The target is an XRE family transcriptional regulator from Alphaproteobacteria, possibly a single domain of it: MAKLAVTASGGNVFADLGLADAEGQHVKAGLVSKLAEVIADRGLSQTAAAKLTGISQPDLSKVLRGRFRDFSEARLMRALAALDSEVEITVRHDGREIGDPIRVRASA

The starting design is a 92-residue minibinder: GPPVLRFPAPDGPAGRAYNLVLEEAAIALAFQVLVRFPGLSSEEARRLVALYVAGDLDHPEFRDRIEELFPEAPELRRRIREARAAYREAQR

The predicted pose of the binder on its target:
């Protein structure tokens, strides 16, 4: 199965196209790619994934097809967490991690 | 010269609408091109999206391939044309 080519270390097609929030769309594209992979790996239908993530099935379908301009990064990260993926945020300053990683939870 | 998308300033209702439609379409098209053609560089993906939106593909086989793999693409292009026309009319 071919993997998506969108990565954080690769080029940024959204910047190349001249989009105003190219870095934000780049991050969301990566999150959506991982979300699609998790859904497929678990054998979930879009309806089942919608129930687990709390994202309506119509919105989930749109997001998975690339219609994520108005979807927040936070919603996408929580969706991954709701599917039992481990999502952590690490901050580095001058090459060093600042504190422990921050775990993203599916809900409060 | 290389094909490019031109994003209008989001001034006024028609400018904001055109900018929004173009952004939504460009994001979706770029994402789908990268998903469907995983060997492309970001620059190659950019060129495909820009050429497709402009309707300037000299390669019908390639255009047909995009539309076969991403059936929403013609609708997105139509929305861009409509929003651009409305924007140009509002500028008169």
């Amino acid at each position: 199965m071919a993997k998506l080519a969108v990565t954080a270390s690769g080029g940024n097609v959204f910047a190349d196209l001249g989009l105003a929030d190219a870095e934000g769309q780049h991050v969301k594209a990566g999150l959506v790619s991982k979300l699609a992979e998790v859904i497929a790996d678990r054998g979930l239908s879009q309806t089942a994934a919608a129930k687990l993530t709390g994202i309506s099935q119509p919105d989930l379908s749109k997001v998975l097809r690339g219609r994520f301009r108005d979807f927040s990064e936070a919603r996408l990260m929580r969706a991954l967490a709701a599917l039992d993926s481990e999502v952590e945020i690490t901050v580095r300053h001058d090459g060093r991690e600042i504190g422990d990683p921050i775990r993203v939870r599916a809900s409060a | 010269g290389p094909p490019v998308l031109r994003f209008p300033a989001p001034d006024g209702p028609a400018g904001r609408a055109y900018n929004l439609v173009l952004e939504e379409a460009a994001i979706a098209l770029a994402f789908q091109v990268l998903v469907r053609f995983p060997g492309l560089s970001s620059e190659e993906a950019r060129r495909l999206v820009a050429l497709y939106v402009a309707g300037d593909l000299d390669h019908p086989e390639f255009r047909d391939r995009i539309e076969e793999l991403f059936p929403e693409a013609p609708e997105l292009r139509r929305r861009i044309r409509e929003a651009r026309a409305a924007y140009r009319e509002a500028q008169r």

The site combines hydrophobic target residues (V13, F14, L17, L19, A29, V32, F68) with an acidic D16 and three arginines (R65, R67, R69). The binder lays its first helix across this surface, with its opening loop and second helix beside target L17 and its fourth helix near the arginines.

Each effect reported here rests on a model's assessment of the interface, so structures and outcomes alike are computed, not measured. Every mutant is made from, and compared with, the best design so far. Residues belong to the binder unless labelled as the target's.

Q: Would L20R + R79Y likely compromise the binder's hold on the target?

A: Yes, the predicted hold is far weaker. In helix 1, L20 rests against target R69, whereas R20 makes a backbone hydrogen bond with it. In helix 4, Y79 replaces a like-charge encounter with target R67 by packing. Adding positive charge beside target R69 may be costly, but new salt bridges also form, so the contacts leave the loss largely unexplained.

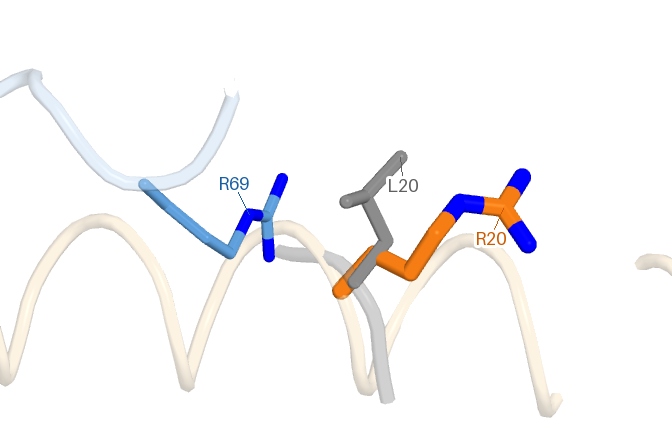
L20R beside target R69, with the old side chain gray, the new one orange and target residues blue. Only one of the repeated predictions is pictured each time, with dashes for its possible hydrogen bonds; the text goes by what most predictions agree on, which may be fewer bonds.

Q: Could you tell me whether L5M + V35N makes this a weaker binder?

A: Yes, it is predicted to be weaker. In the opening loop, methionine keeps leucine's contact with target L17. In helix 1, V35 lies against target L4, while polar N35 only grazes target S33. The lost hydrophobic contact or methionine's greater flexibility could be responsible.

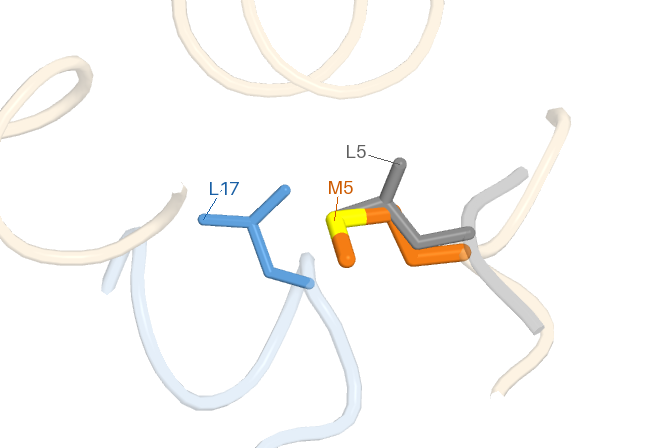
L5M beside target L17.

Q: Is F31A + E43S an upgrade?

A: No, it is a large predicted downgrade, with no reliable bound arrangement. F31, in helix 1, fits among target A29, V32, R65, G66 and F68, a space alanine cannot fill. Losing the ring seems likelier to hurt than removing helix 2's E43 from beside the like-charged target D16, though neither is tested alone.

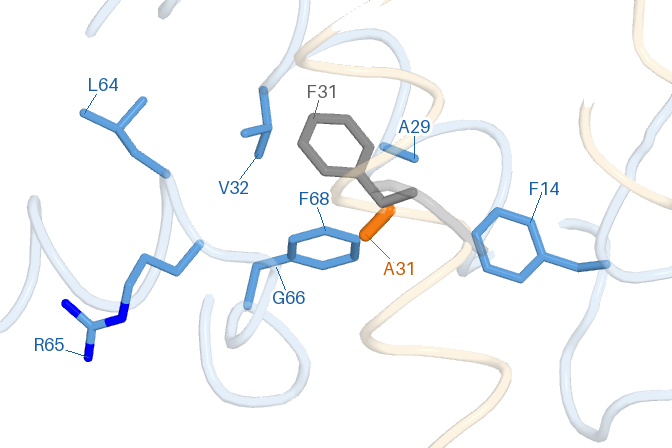
F31A among target F14, A29, V32, L64, R65, G66 and F68.

Q: What does Q32H + A45Q do to the interaction?

A: It loosens the modelled interaction greatly. H32 keeps glutamine's packing and backbone hydrogen bond with target R65. In helix 2, Q45 presses on target V13, which alanine only brushes. Meanwhile L20, I27 and F31 each lose a contact, suggesting that added bulk shifts helix 1.

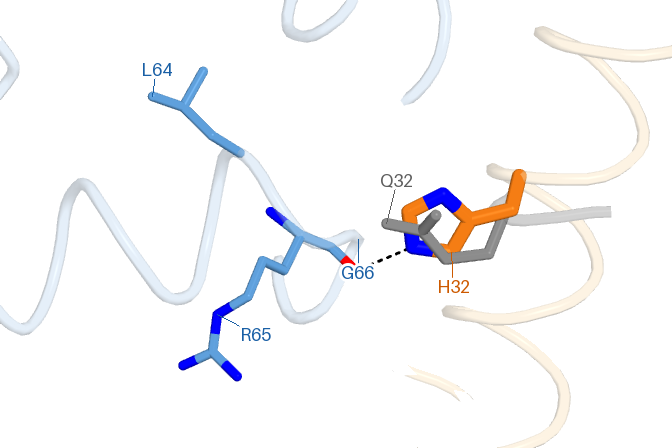
Q32H near target L64, R65 and G66.

Q: Would F7L + A28T likely compromise the hold?

A: Yes, the hold probably weakens. In helix 1, T28 adds a hydrogen bond to the backbone of target G66 and reaches target R67. However, F7 covers target G18 and L19, while L7 hardly reaches the surface, and L5 loses target L17. The opening loop may need the larger ring to stay seated.

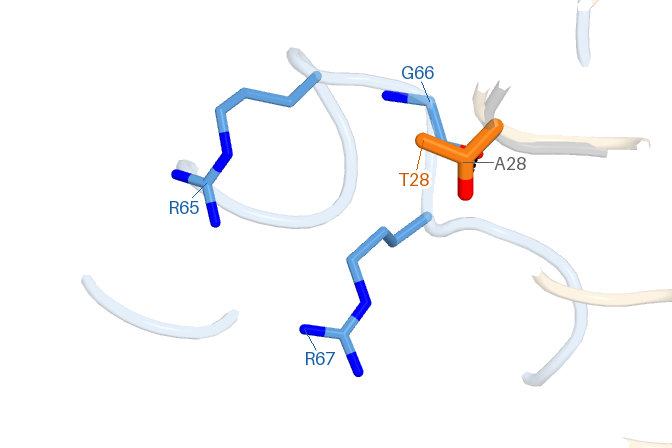
A28T near target R65, G66 and R67.

Q: I wonder whether V35D + R46A makes this a weaker binder?

A: Not weaker; it is predicted to be stronger, and becomes the best design so far. D35 gives up valine's packing on target L4 and only grazes target K3. In helix 2, A46 still touches target D16 and L17, as arginine does. New backbone hydrogen bonds link L5 to target L17 and E43 to target D16, so the smaller side chain may allow a closer approach, although D35 could contribute.

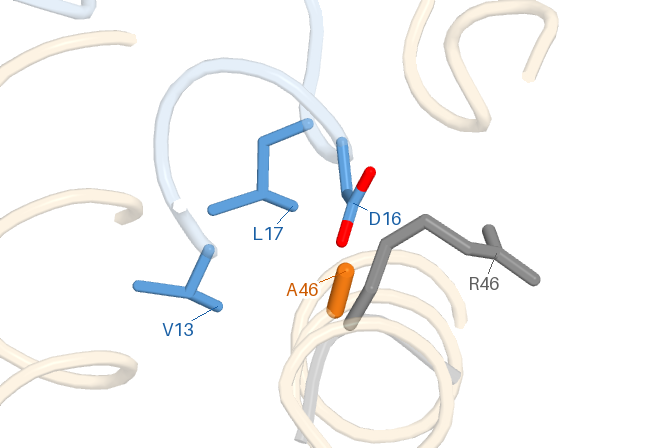
R46A beside target V13, D16 and L17.

Q: Is L20Y + I27L an upgrade?

A: No, the prediction is more of a sidegrade. Y20 stays against target R69 and adds a hydrogen bond to target D70, while L5 loses its backbone bond. In the middle of helix 1, L27 keeps isoleucine's partners, target F14, L19, Q25, F68 and R69, as befits an aliphatic side chain of equal size.

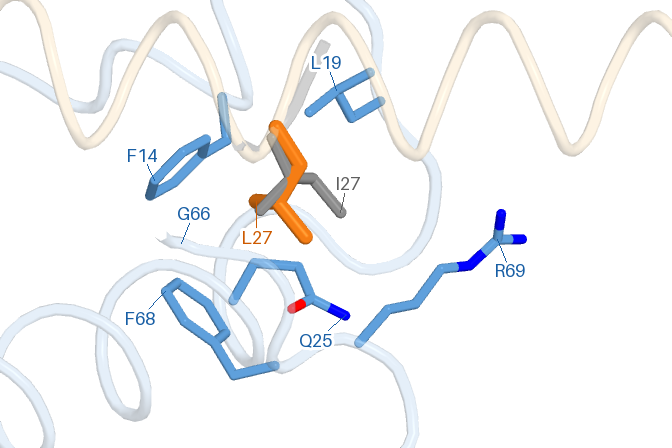
I27L among target F14, L19, Q25, G66, F68 and R69.

Q: What does L34V + L40I do to the interaction?

A: Nothing notable; the modelled interaction holds. Shortening L34 in helix 1 loses target L4 but keeps target V13. Loop position 40 has no lasting contact with either side chain. Both positions seem to tolerate these conservative substitutions.

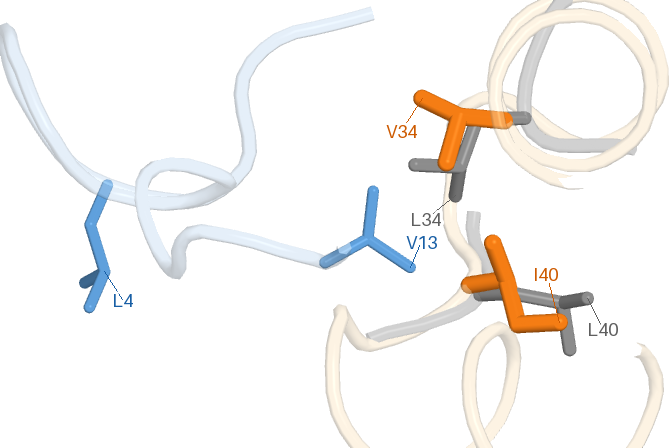
L34V + L40I, with target L4 and V13.

Q: Would E23W + F31I likely compromise the hold?

A: Yes, severely, according to the prediction. In helix 1, W23 adds target A20 and Q25 to glutamate's contacts with target L19 and R69. Of phenylalanine's partners, I31 keeps only target F68, meeting target M1 and L4 instead, and Q32 loses its hydrogen bond. Hydrophobicity alone may not suffice at 31, though tryptophan's bulk could also interfere.

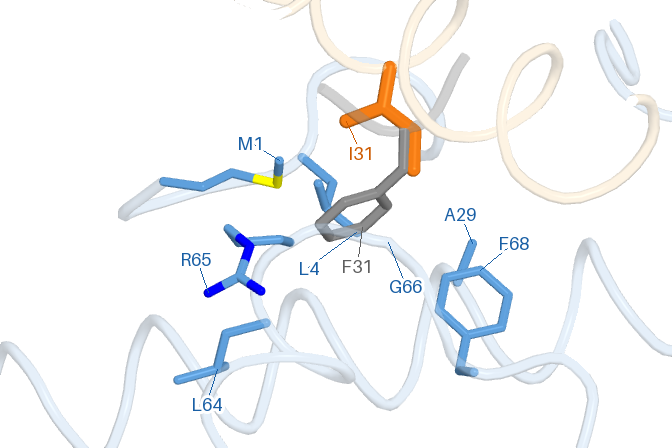
F31I with target M1, L4, A29, L64, R65, G66 and F68.

Q: Could you tell me if I27Y + L40Y weakens binding?

A: Yes, predicted binding is much weaker. Y27 gains a hydrogen bond to the backbone of target A20 but loses isoleucine's contact with target F68, and L20 leaves target R69. Y40 merely skims target V6. The long, polar-tipped ring at 27 may fit this mostly hydrophobic hollow poorly.

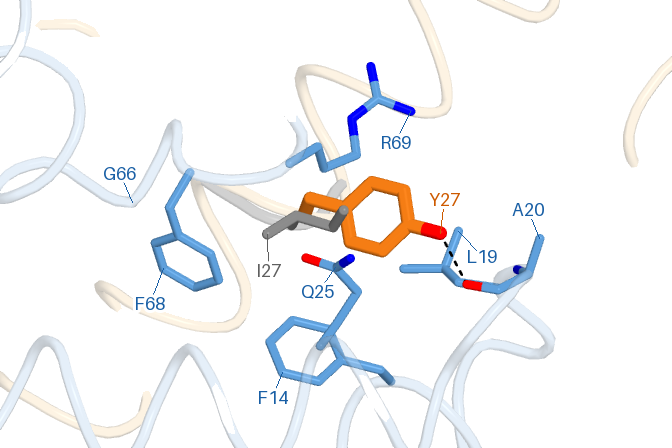
I27Y among target F14, L19, A20, Q25, G66, F68 and R69.

Q: Is S42A + A46R an upgrade?

A: No, it is a steep predicted downgrade. In helix 2, A42 still meets target G11 and V13 but lacks the hydroxyl that bonds to target D16. With arginine back at 46, still against target D16 and L17, the backbone bonds gained with V35D + R46A disappear. This fits the idea that 46 should be small, though the missing serine bond may matter too.

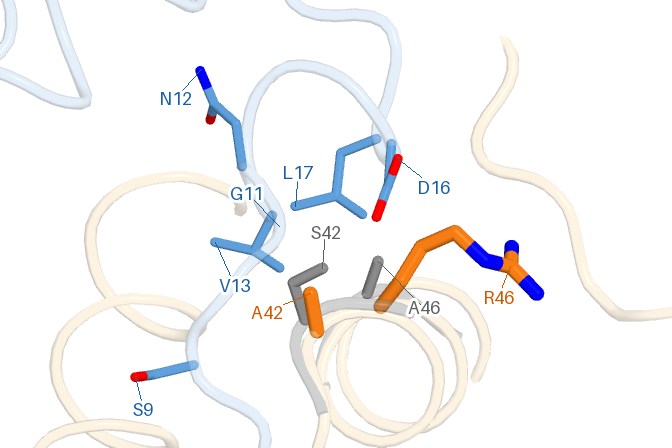
S42A + A46R near target S9, G11, N12, V13, D16 and L17.

Q: What does V4R + I27Y do to the interaction?

A: It loosens the predicted interaction. In the opening loop, R4 still touches target L17 but loses valine's backbone hydrogen bond with target D16. Y27 again gains the bond to target A20 and loses target F68, while L20 leaves target R69. The same pattern with a different partner substitution strengthens the suspicion against tyrosine here.

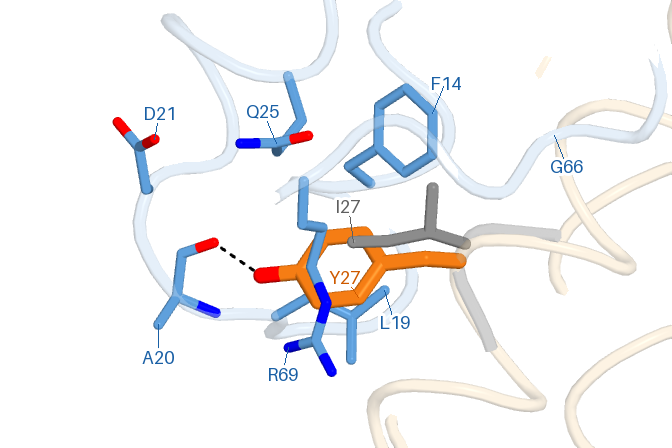
I27Y with target F14, L19, A20, D21, Q25, G66 and R69.

Q: Would E23R + A28V likely compromise the hold?

A: Unlikely; the hold is expected to tighten, and this mutant becomes the best design so far. V28 extends alanine's contact with target G66 to target R67, and A30 now meets target F14. R23 keeps target L19 but puts like charge near target R69, which glutamate packs against. Fuller packing along helix 1 may outweigh that repulsion, but neither substitution can be credited separately.

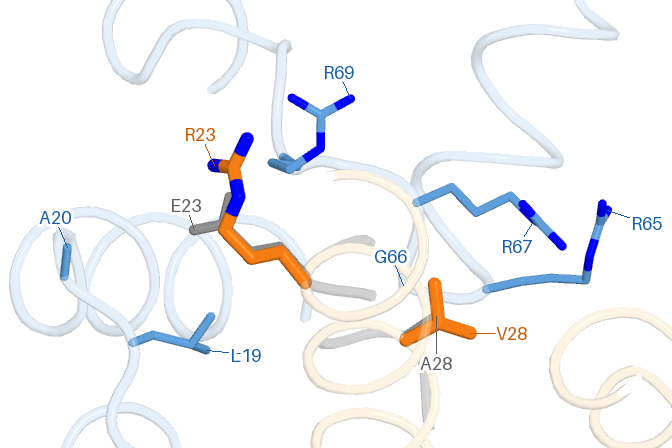
E23R + A28V near target L19, A20, R65, G66, R67 and R69.

Q: I wonder whether F31Y + D35T makes this a weaker binder?

A: Not weaker, just equivalent in the prediction. Y31 keeps all of phenylalanine's partners, unlike isoleucine, which suggests that the aromatic ring is what matters. D35 only grazes target M1 and L4, and T35 makes no lasting contact, so little seems to be at stake there.

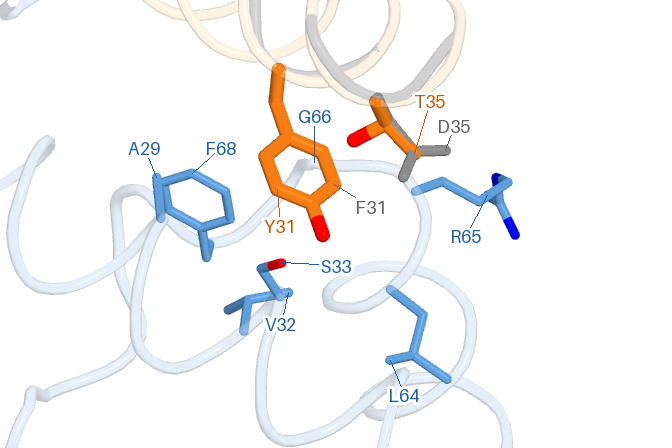
F31Y + D35T near target A29, V32, S33, L64, R65, G66 and F68.

Q: Is L40N + V49N an upgrade?

A: No, it is a major predicted downgrade, and no dependable complex emerges. In helix 2, V49 sits against target L17, a poor neighbour for a polar amide. L40 has no stable target contact, so V49N is the likelier culprit, although L40N might disturb the binder's own fold.

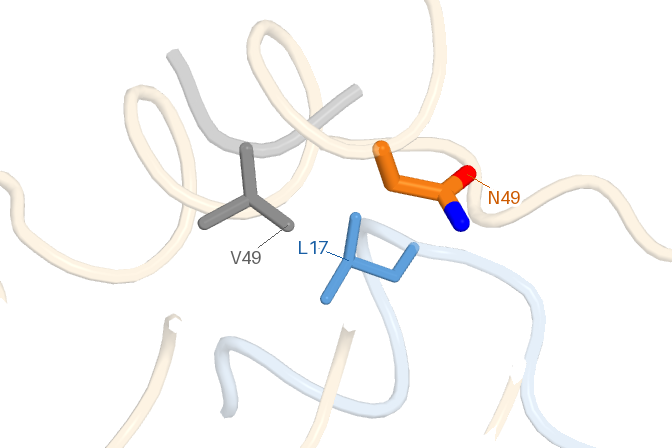
V49N beside target L17, with the mutant laid onto the earlier design's pose.

Q: What does E24R + A46I do to the interaction?

A: It loosens the modelled interaction drastically, leaving the binder's placement uncertain. In helix 1, E24 forms salt bridges with target R67 and R69, which arginine would be expected to repel. Branched I46 may also crowd target D16 and L17, where alanine fits. Either could explain the loss.

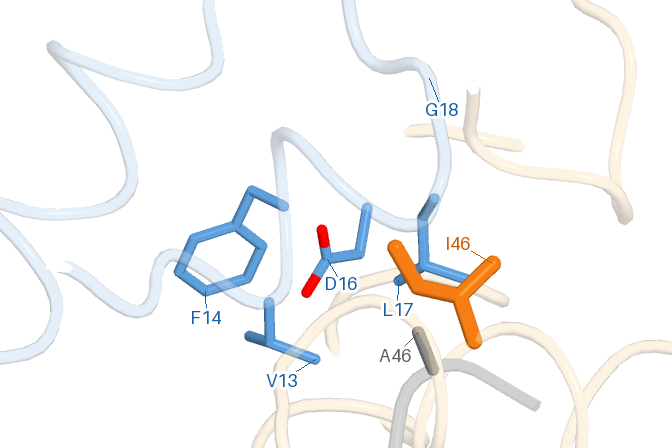
A46I near target V13, F14, D16, L17 and G18, with the mutant laid onto the earlier design's pose.

Q: Would A45I + V49A likely compromise the hold?

A: Yes, the predicted hold is much poorer. I45 packs against target V13, which alanine only brushes, while A49 scarcely reaches valine's partner, target L17. Farther away, E72 loses its salt bridge with target R67. Crowding at 45, a gap at 49, or both may tilt the binder.

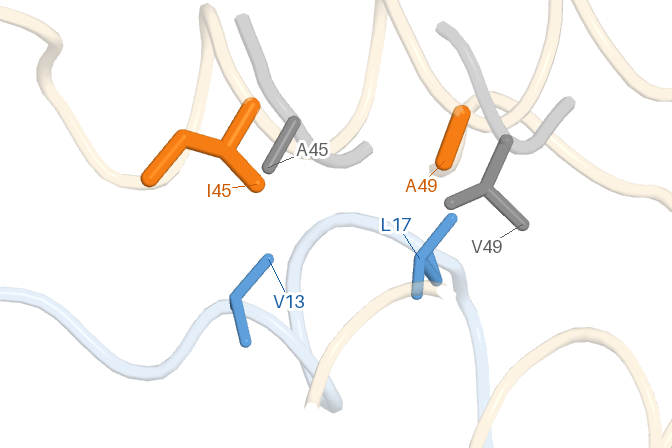
A45I + V49A beside target V13 and L17.

Q: Could you tell me if E75Q + L76Y weakens binding?

A: No, predicted binding is about the same. Both helix 4 positions only graze target R67 beforehand; Y76 still does, while Q75 makes no lasting contact. E72 loses its salt bridge with that arginine, but R79 also leaves its like-charged vicinity, so the effects may cancel.

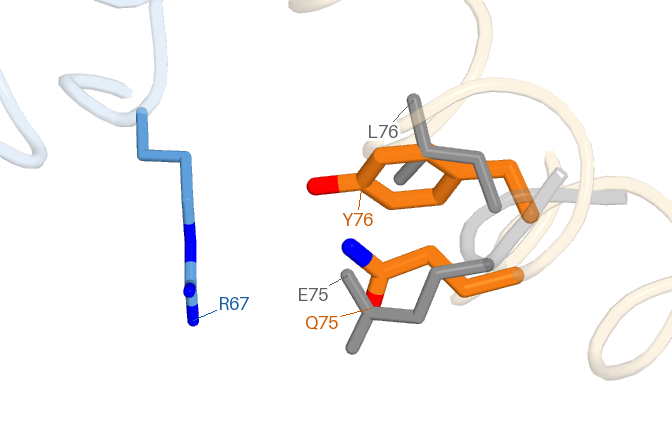
E75Q + L76Y near target R67.

The best design overall carries E23R + A28V + V35D + R46A and is predicted to bind better than the start, with a confidently modelled interface: GPPVLRFPAPDGPAGRAYNLVLREAAIVLAFQVLDRFPGLSSEEAARLVALYVAGDLDHPEFRDRIEELFPEAPELRRRIREARAAYREAQR

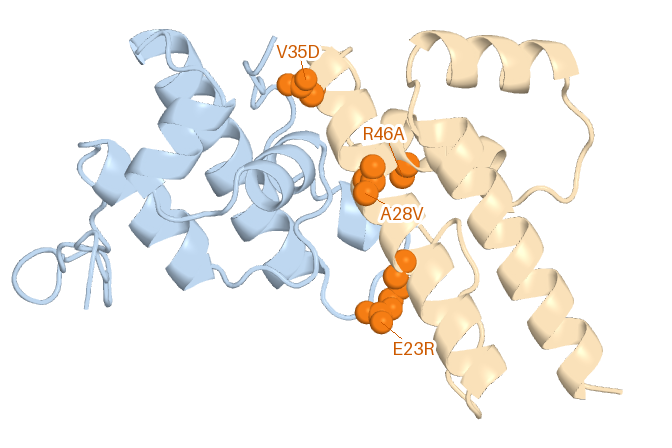
The final complex, with the target pale blue, the binder pale orange and side chains that differ from the start shown as orange spheres.

Since substitutions come in pairs, the lessons for single positions are inferences. The predictions favor a hydrophobic core on helix 1: isoleucine or leucine at 27 against target F14, L19 and F68, phenylalanine or tyrosine at 31 against target A29 and V32, and valine at 28 over target G66 and R67. Acidic E24 complements target R67 and R69, although the best design accommodates R23 nearby.

Around target V13, D16 and L17, they favor a close fit: S42 for its hydrogen bond, alanine at 45 and 46, valine at 49, and an opening loop held by backbone bonds and F7. Positions 34, 35, 75 and 76 appear more forgiving. The predictions argue against tyrosine at 27, a nonaromatic residue at 31, arginine at 20 or 24, bulk at 45 or 46, and a smaller or polar residue at 49.